# An antibody interface on a CBS domain protein

The target is a CBS domain-containing protein from Oxalobacteraceae; the sequence shown may be one domain of it. The binding site is mostly loops, bordered by parts of helices and strands. The binder is an antibody Fv with a heavy chain (HC) and a light chain (LC).

Target sequence: MNLATDACLAPIASLMQPLASSVTLDQTIQEVEALLAQRHVSAAPVRSTGGSLLGIITSGDLLRFHASGKDAAQVKVWEICHYRPLEVAPDVSIKEVAALMADRGIHHAVVAQDGKVEGIVSSLDFVRLVAKA

Starting design: VH: EVQLQESGPSLVKPSQTLSLTCSVTGDSSRDPLWSWIRKFPGNKLEYMGYIIKDGRTYYHPSLKSRISITRDTSKNQYYLQLNSVTTEDTATYYCASGARMVWGAGTTVTVSS VL: DIVLTQSPATLSVTPGDSVSLSCRASQSVDNLLHWYQQKSHESPRLLIKYASTLESGIPSRFSGSGSGTDFTLSINSVETEDFGMYFCQQSFDAPSTFGGGTKLEIK

Co-folded model of the target and the binder:
Amino acid sequence: MNLATDACLAPIASLMQPLASSVTLDQTIQEVEALLAQRHVSAAPVRSTGGSLLGIITSGDLLRFHASGKDAAQVKVWEICHYRPLEVAPDVSIKEVAALMADRGIHHAVVAQDGKVEGIVSSLDFVRLVAKA
Amino acid sequence: EVQLQESGPSLVKPSQTLSLTCSVTGDSSRDPLWSWIRKFPGNKLEYMGYIIKDGRTYYHPSLKSRISITRDTSKNQYYLQLNSVTTEDTATYYCASGARMVWGAGTTVTVSS
Amino acid sequence: DIVLTQSPATLSVTPGDSVSLSCRASQSVDNLLHWYQQKSHESPRLLIKYASTLESGIPSRFSGSGSGTDFTLSINSVETEDFGMYFCQQSFDAPSTFGGGTKLEIK
Repeated sequence: MNLATDACLAPIASLMQPLASSVTLDQTIQEVEALLAQRHVSAAPVRSTGGSLLGIITSGDLLRFHASGKDAAQVKVWEICHYRPLEVAPDVSIKEVAALMADRGIHHAVVAQDGKVEGIVSSLDFVRLVAKA
Repeated sequence: EVQLQESGPSLVKPSQTLSLTCSVTGDSSRDPLWSWIRKFPGNKLEYMGYIIKDGRTYYHPSLKSRISITRDTSKNQYYLQLNSVTTEDTATYYCASGARMVWGAGTTVTVSS
Repeated sequence: DIVLTQSPATLSVTPGDSVSLSCRASQSVDNLLHWYQQKSHESPRLLIKYASTLESGIPSRFSGSGSGTDFTLSINSVETEDFGMYFCQQSFDAPSTFGGGTKLEIK
């Protein structure tokens, strides 16, 4: 797997997904579930009204939410989203990010530099990389 | 429902510090983000910055050396401090809930000697 | 910074007319574009969020459309209480920015 090994030395920025399919603080969990299902994604970035990305909301967050028994139509993104996701710099290698995510048992990381979020990487992005090799 | 009310001086001299308070009443104790926005004469609006519930702040780059946004969660109050003001800081100042997108009534501040 | 250009600057109409207000962004803001109304001596009131979602309590004669760079606020059959200033806001990228406004006034 020499090509896949060489690809894993590239910066994580080359693998990350840009900021598409974002959600906002005032959306309900029911709306977020519909968005994630419709777009076939497991996470979405959370944006503020000031134009900043505040965090992410993931299918794992939704699982924990539903374990609470609360009504998805009555709970807002800002009540449950993950404000401190794993953050990595865009120049960190794909290999290093994969190791961090595997060691922590997490499926998403935020790519950020100088306080600005540039994208999100998921476990599926690594799978796609391997599939292309 | 949530109500926001700005308070502070209506007149500030150049080079002084402008200090404003946003008092929040109603069911807003869990809102994660509180903003300050100002409207200049001539209807130009500027998003000055915000504070989120974990204490992180964002400041407009043109203001970052002069601005401070802080909070007192026990009083449900949010504060704007703008140092070294000039006549160009004359504006109506609003606080707003970022989650509900609701604005306070606004307070007009004139910077003049 | 993302520049929002609103047109026209002033729109003079008779109650009952239907109108469209334009907001154009200097780069794509996806659907993260919001519309506010501000009457004299009042705070801004949110009308439309995320380009097309009508805020609770806002009359259905207001609607929003567009995505990317070109956005429209429509008022079907203007009523006398609709006169005032209208602003767009983008929340796609920091700093958040506002348009210069459109004044809707009685003819």

All structures and binding effects described here come from computation, not from measurement. Numbering is sequential along each chain. Binder residues carry HC or LC, and unprefixed residues belong to the target. Each trial is compared with the working design, the best one so far.

## The target's Thr49 loop and its flanks

Trial 1. What does HC R30N + LC S91E do?

Result: The pair is much less likely to bind, by the model. Beforehand, HC Arg30 rests against Trp78 and LC Ser91 against Thr49; afterwards, the complex cannot be placed reliably. A charged glutamate may fit poorly beside Thr49, but either replacement could be responsible.

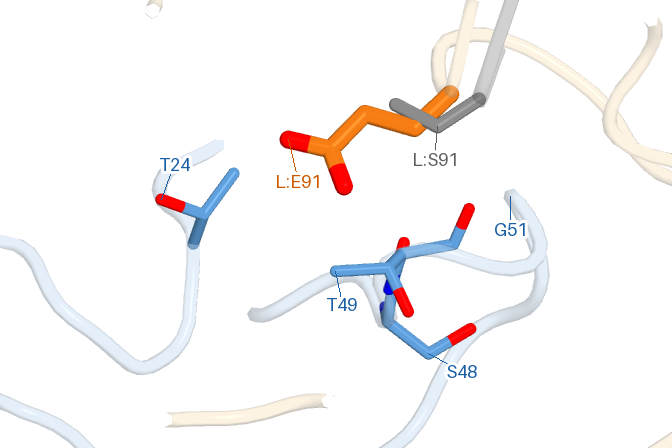
LC S91E near Thr24, Ser48, Thr49 and Gly51, with the old side chain gray, the new one orange and target residues blue. Each close-up shows one of several predicted models, with close polar atoms joined by dashes; the description keeps to bonds found in a majority of the models.

Trial 2. How does HC A99E fare?

Result: The predicted chance of binding stays about level, so alanine remains. HC Ala99 touches Trp78, whereas glutamate reaches Leu25 and Asp26 and hydrogen-bonds to the Thr49 backbone. Bringing a carboxylate near the acidic Asp26 may cancel the value of that bond.

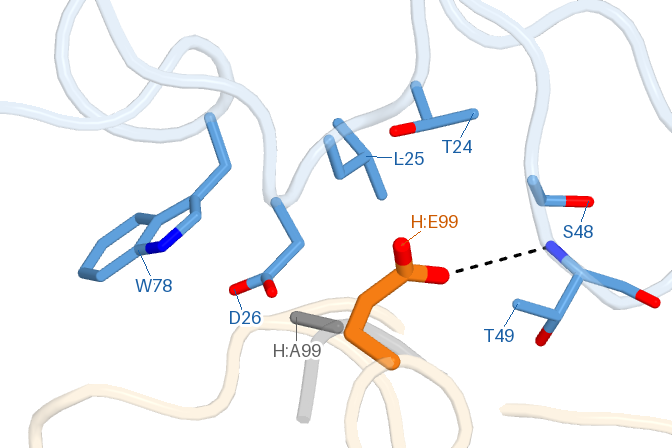
HC A99E beside Leu25, Asp26, Thr49 and Trp78.

Trial 3. What follows from HC R56W + LC L32N?

Result: By the model, binding is about as likely as before, and neither replacement is kept. HC Arg56 hydrogen-bonds to the Tyr83 backbone; tryptophan instead lies against Arg84. LC Leu32 leans on Thr24, which asparagine only grazes, and LC Tyr50 loses contact with Asp26. Gains and losses may balance.

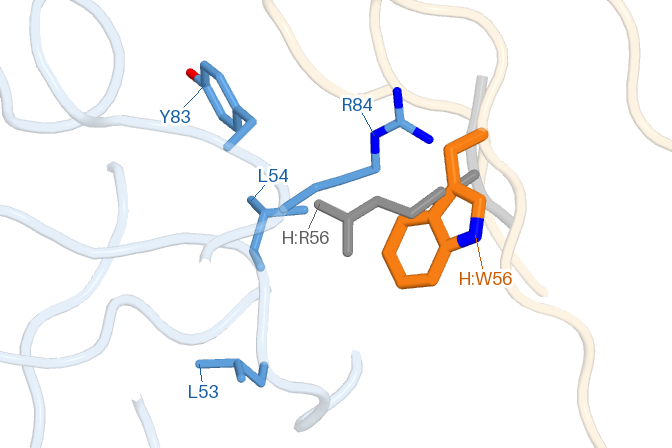
HC R56W with Leu53, Leu54, Tyr83 and Arg84.

Trial 4. What happens with LC P95V + LC S96A?

Result: Binding becomes far less likely in the model, which finds no dependable arrangement of the complex. LC Pro95 only brushes Gly50, but LC Ser96 sits against it and hydrogen-bonds to the backbones of Thr49 and Gly50. Alanine lacks the hydroxyl and valine lacks proline's constraining ring, so either could unsettle this close fit.

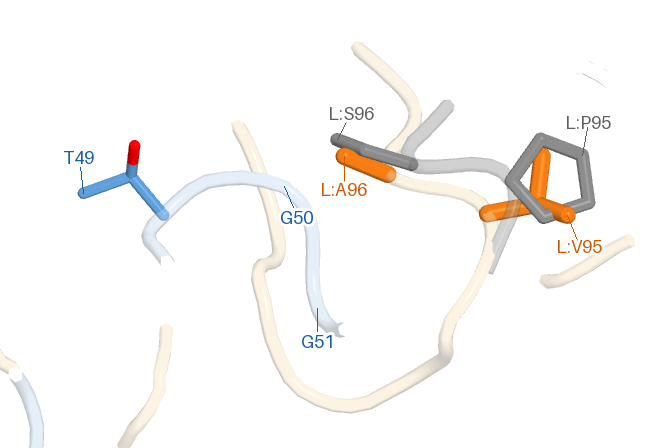
LC P95V + LC S96A next to Thr49, Gly50 and Gly51.

Trial 5. What is the effect of HC S35Y + LC D30F?

Result: The model rates this design much less likely to bind. Neither original residue touches the target consistently, yet with both aromatic rings present no trustworthy complex emerges. Lost contacts cannot explain this; crowding by tyrosine near the Thr49 loop is one possibility.

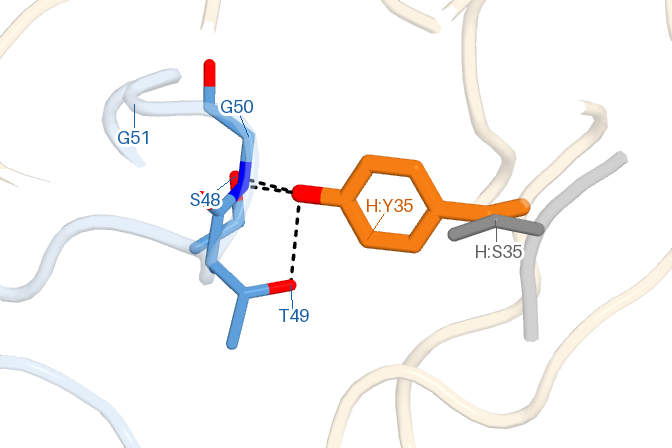
HC S35Y near Ser48, Thr49, Gly50 and Gly51.

## The target's Leu25 and Asp26 region

Trial 6. Where does HC L33G + HC G55I lead?

Result: This design is more likely to bind, by the model, and becomes the working design. Glycine gives up the contacts of HC Leu33 with Leu25, Ser48 and Leu54, while HC Ile55 reaches Tyr83 from a position that had no steady contact. HC Arg56 now meets Leu54, and HC Gly98 makes a backbone hydrogen bond to Thr49. HC Arg30 and HC Ala99 leave Trp78, and LC Tyr50 leaves Asp26.

Removing bulk may let the target settle differently, and isoleucine offers a nonpolar surface for the Tyr83 ring. The two effects cannot be separated.

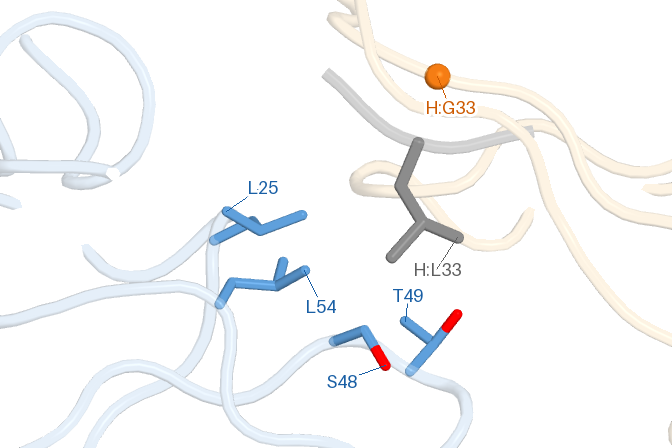
HC L33G with Leu25, Ser48, Thr49 and Leu54.

Trial 7. What does LC Y50R change?

Result: Predicted binding becomes more likely, and the replacement is carried forward. Like tyrosine, arginine in this CDR2 position hydrogen-bonds to Thr24 and contacts Gln27. It adds a salt bridge to Asp26, so its positive charge plausibly helps in this setting. Elsewhere, HC Ile52 gains contact with Tyr83 and the HC Gly98 bond disappears.

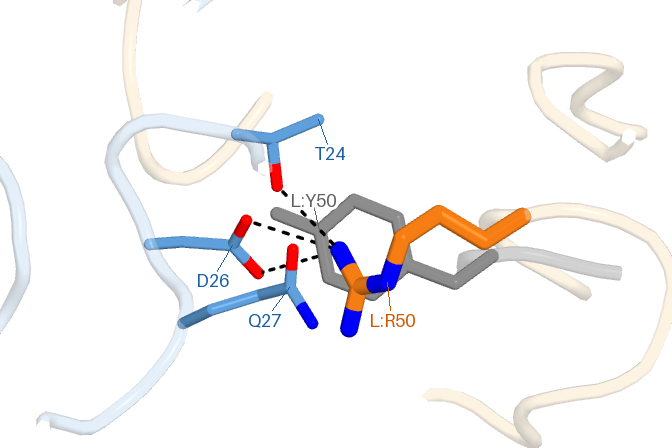
LC Y50R facing Thr24, Asp26 and Gln27.

Trial 8. How does HC Y58Q + LC S91T compare?

Result: The model sees little difference in the likelihood of binding, so the working design stands. HC Gln58 lies against Ser52 as tyrosine does, and LC Thr91 retains serine's contact with Thr49. With the same partners preserved, both positions appear to tolerate these neutral replacements.

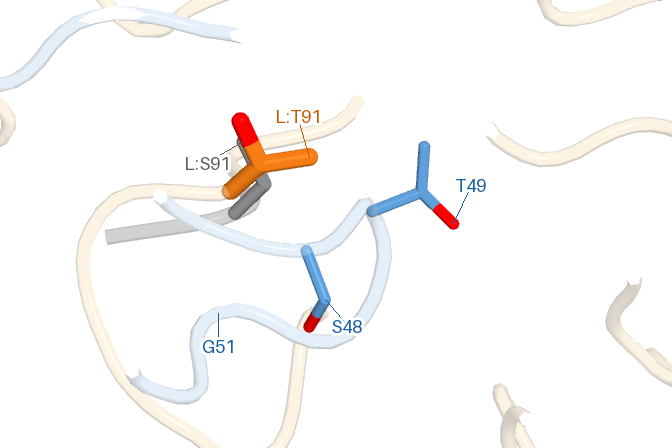
LC S91T beside Ser48, Thr49 and Gly51.

## LC CDR3 and the target's Trp78 side

Trial 9. What comes of LC F92W + LC D93E?

Result: The pair is more likely to bind, by the model, and joins the working design. LC Trp92 keeps the backbone hydrogen bond to Arg47, while its larger ring shifts from Arg47 to cover Leu19, Ala20, Ser21 and Ser22. LC Glu93 preserves aspartate's salt bridge with Lys116. LC Asp30 also forms a salt bridge with Arg39, and LC Arg50 settles against Thr24. The wider coverage is a plausible cause, though tryptophan is not tested alone.

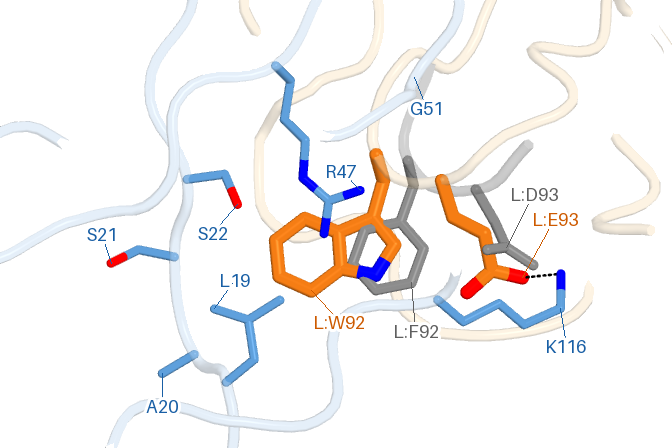
LC F92W + LC D93E with Leu19 through Ser22, Arg47 and Lys116.

Trial 10. What does HC P32T + LC K49V do?

Result: The modelled chance of binding falls, and both replacements are dropped. HC Thr32 still touches Trp78, as proline does. In the framework, LC Val49 cannot make lysine's salt bridge and hardly reaches Asp26, while LC Arg50 loosens against Thr24. The missing charge may matter, but so may the missing proline.

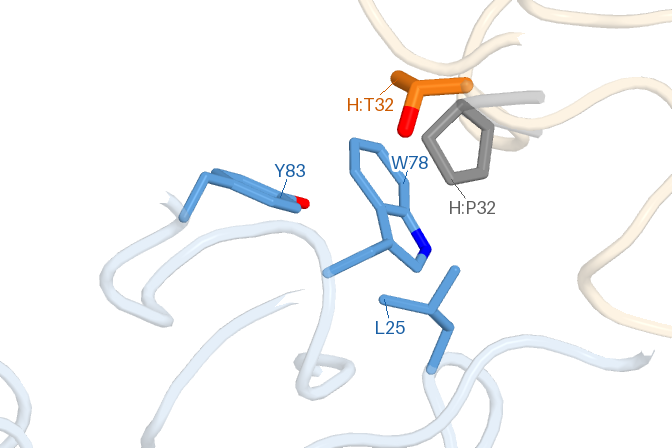
HC P32T near Leu25, Trp78 and Tyr83.

Trial 11. And HC P32V alone?

Result: Valine makes the design less likely to bind, by the model, so proline stays. Contact with Trp78 survives, and HC Arg30 adds its own, but LC Trp92 loses Ser22 and LC Ala94 no longer lies against Gly51. Since threonine and valine both reach Trp78, proline's advantage may lie in shaping HC CDR1.

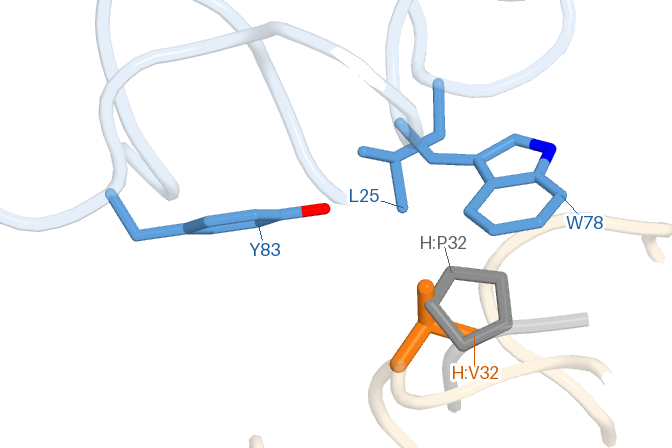
HC P32V near Leu25, Trp78 and Tyr83.

Trial 12. How does HC A99R fare?

Result: Binding is predicted to be about equally likely, and alanine is retained. Arginine presses against Leu25, Asp26 and Trp78, which alanine now only skims, and forms a salt bridge with Asp26. HC Arg30 gains contact with Trp78 and a salt bridge with Glu79. However, HC Arg99 approaches the positive Lys76. With like charges nearby for both glutamate and arginine, neither may offer a net benefit.

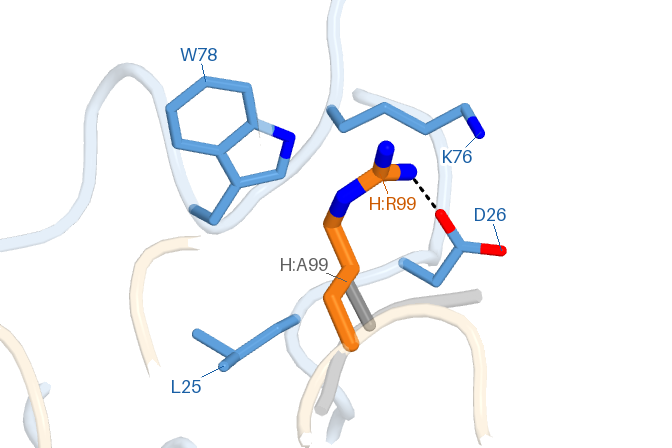
HC A99R among Leu25, Asp26, Lys76 and Trp78.

## The CDR2 loops and the target's Thr49 loop

Trial 13. What happens with HC Y58F + LC R50Y?

Result: The predicted likelihood of binding hardly moves, and the working design is unchanged. LC Tyr50 keeps the Thr24 and Gln27 contacts but forfeits arginine's salt bridges, now with both Asp26 and Glu31. HC Phe58 adds Leu54 to its Ser52 contact. HC Ile55 and HC Arg56 engage Arg84, while HC Tyr50 loses its hydrogen bond to Ser52. The new contacts may offset the lost charge, or arginine may matter less in this design.

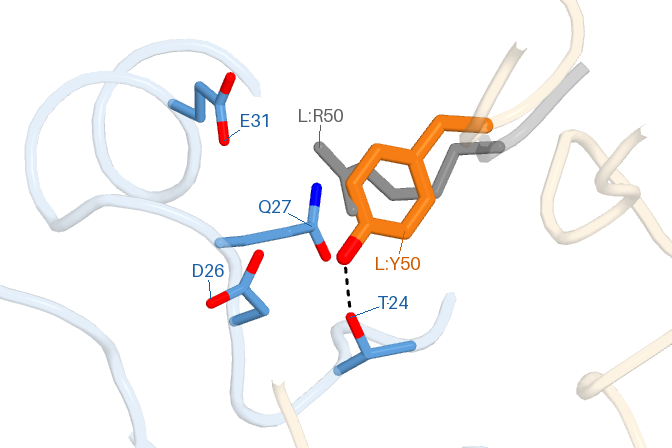
LC R50Y with Thr24, Asp26, Gln27 and Glu31.

Trial 14. What is the effect of LC S96R?

Result: This single replacement leaves the design far less likely to bind, by the model. Serine nestles against Gly50 and hydrogen-bonds to the loop backbone; with arginine, no credible bound arrangement is found. Together with trial 4, this suggests a tight space suited to a small hydroxyl-bearing side chain.

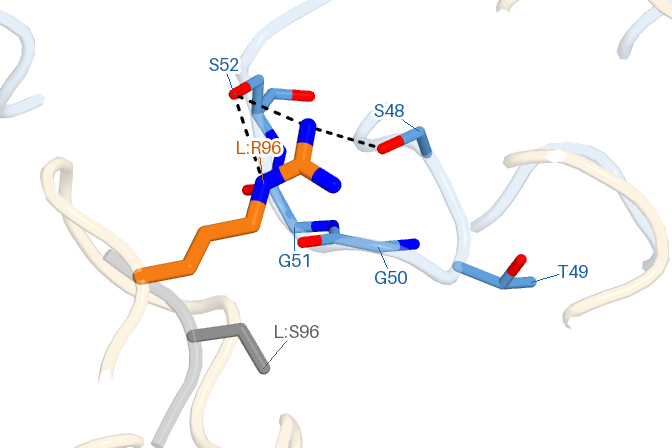
LC S96R beside the loop from Ser48 to Ser52.

Trial 15. Where does HC R56A + LC S91V lead?

Result: The model finds this pair more likely to bind, and it becomes the working design. HC Arg56 hydrogen-bonds to the backbones of Leu53, Leu54 and Tyr83, whereas alanine merely grazes Leu54. LC Val91 keeps the Thr49 contact, and HC Ser35 gains a hydrogen bond to Thr49.

Valine may suit the methyl group of Thr49, and alanine removes a positive charge near Arg84. Yet threonine at LC 91 and tryptophan at HC 56 came with no gain in their pairs, so the cause remains uncertain.

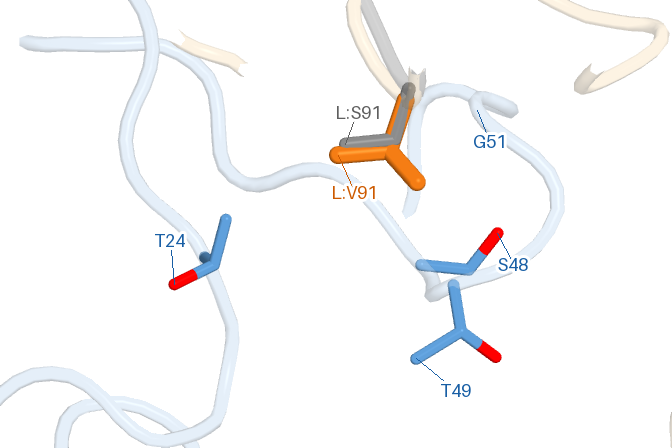
LC S91V near Thr24, Ser48, Thr49 and Gly51.

Trial 16. What follows from HC I52R + LC P95L?

Result: The modelled likelihood of binding drops sharply, and neither replacement is kept. HC Ile52 rests on Leu54; arginine abandons it and scarcely reaches Tyr83. HC Ile55 also loses Tyr83, and HC Ala99 loses Leu25. LC Leu95 brushes Gly50 just as proline does. A charge probably suits this nonpolar patch poorly, although both trials that remove LC Pro95 fare badly, so loop shape may contribute.

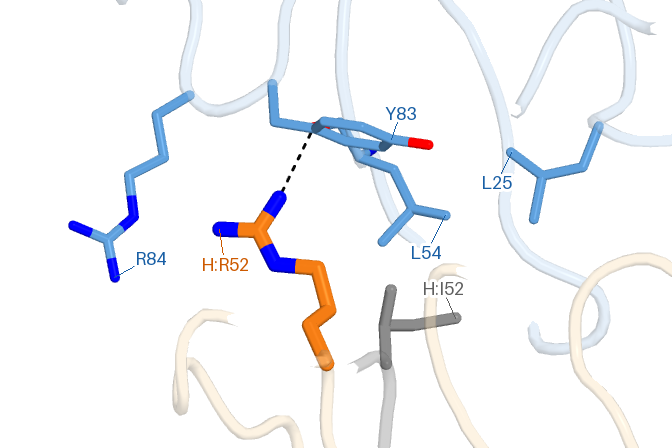
HC I52R with Leu25, Leu54, Tyr83 and Arg84.

Trial 17. How does HC Y58L + LC R50Y compare?

Result: By the model, the design is about as likely to bind, so the pair is not adopted. HC Leu58 keeps Ser52 and adds Leu54, while LC Tyr50 retains Thr24 and Gln27 but loses the Glu31 salt bridge. HC Tyr50 shifts from Leu54 toward Leu25 and gives up its Ser52 hydrogen bond. As in trial 13, added nonpolar contact may compensate for the missing arginine.

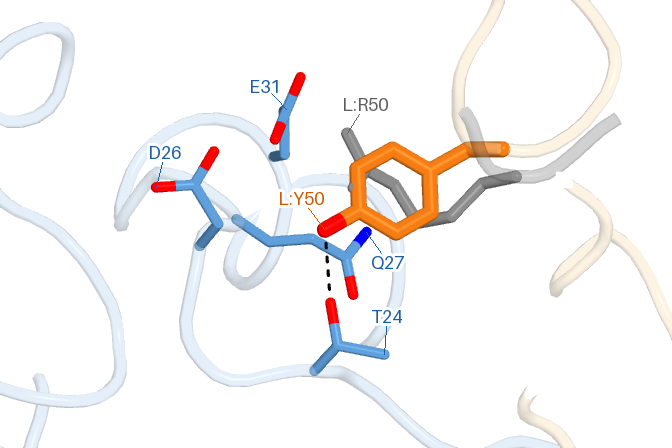
LC R50Y facing Thr24, Asp26, Gln27 and Glu31.

## The whole interface

The best design overall comes from trial 15. It carries HC L33G + HC G55I + HC R56A and LC Y50R + LC S91V + LC F92W + LC D93E. Its interface is predicted with confidence, and it is far more likely to bind than the starting design, by the model.

Final design: VH: EVQLQESGPSLVKPSQTLSLTCSVTGDSSRDPGWSWIRKFPGNKLEYMGYIIKDIATYYHPSLKSRISITRDTSKNQYYLQLNSVTTEDTATYYCASGARMVWGAGTTVTVSS VL: DIVLTQSPATLSVTPGDSVSLSCRASQSVDNLLHWYQQKSHESPRLLIKRASTLESGIPSRFSGSGSGTDFTLSINSVETEDFGMYFCQQVWEAPSTFGGGTKLEIK

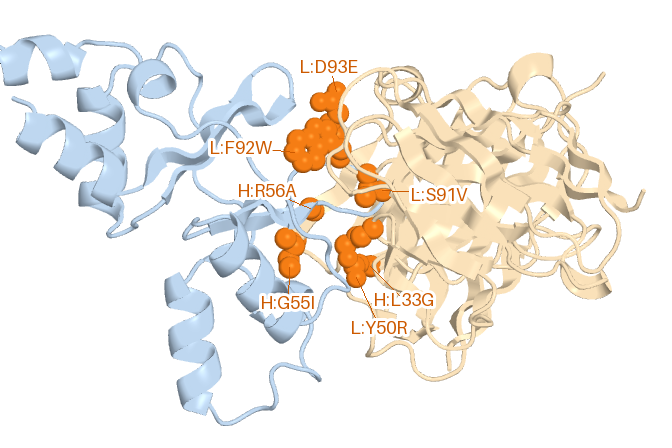
The final complex, with the target pale blue, the binder pale orange and side chains that differ from the start as orange spheres.

## What the target wants

The predictions favor a snug fit around the target's Thr49 loop. HC Ser35, HC Tyr47, LC Gln89, LC Ala94 and LC Ser96 supply hydrogen bonds, while LC Val91 and HC Met101 offer nonpolar contact. Small, uncharged side chains appear safest at HC 35, LC 91 and LC 96.

On one flank, they favor HC Tyr50 and HC Ile52 against Leu54, HC Ile55 against Tyr83, and HC Pro32 against Trp78, with small residues at HC 33 and HC 56. On the other, they favor the broad ring of LC Trp92 over Leu19, Ser21 and Ser22, with LC Asp30 opposite Arg39. LC Lys49 and LC Arg50 complement the acidic Asp26 and Glu31, although tyrosine serves about as well at LC 50 when HC 58 is phenylalanine or leucine. Several of these preferences rest on paired replacements.

The predictions argue against arginine at LC 96 and replacing HC Pro32 and, less certainly, against bulk or charge beside the Thr49 loop, charge at HC 52, and removing LC Pro95 or LC Lys49. Extra contacts alone are not enough: neither charged residue tried at HC 99 improves predicted binding.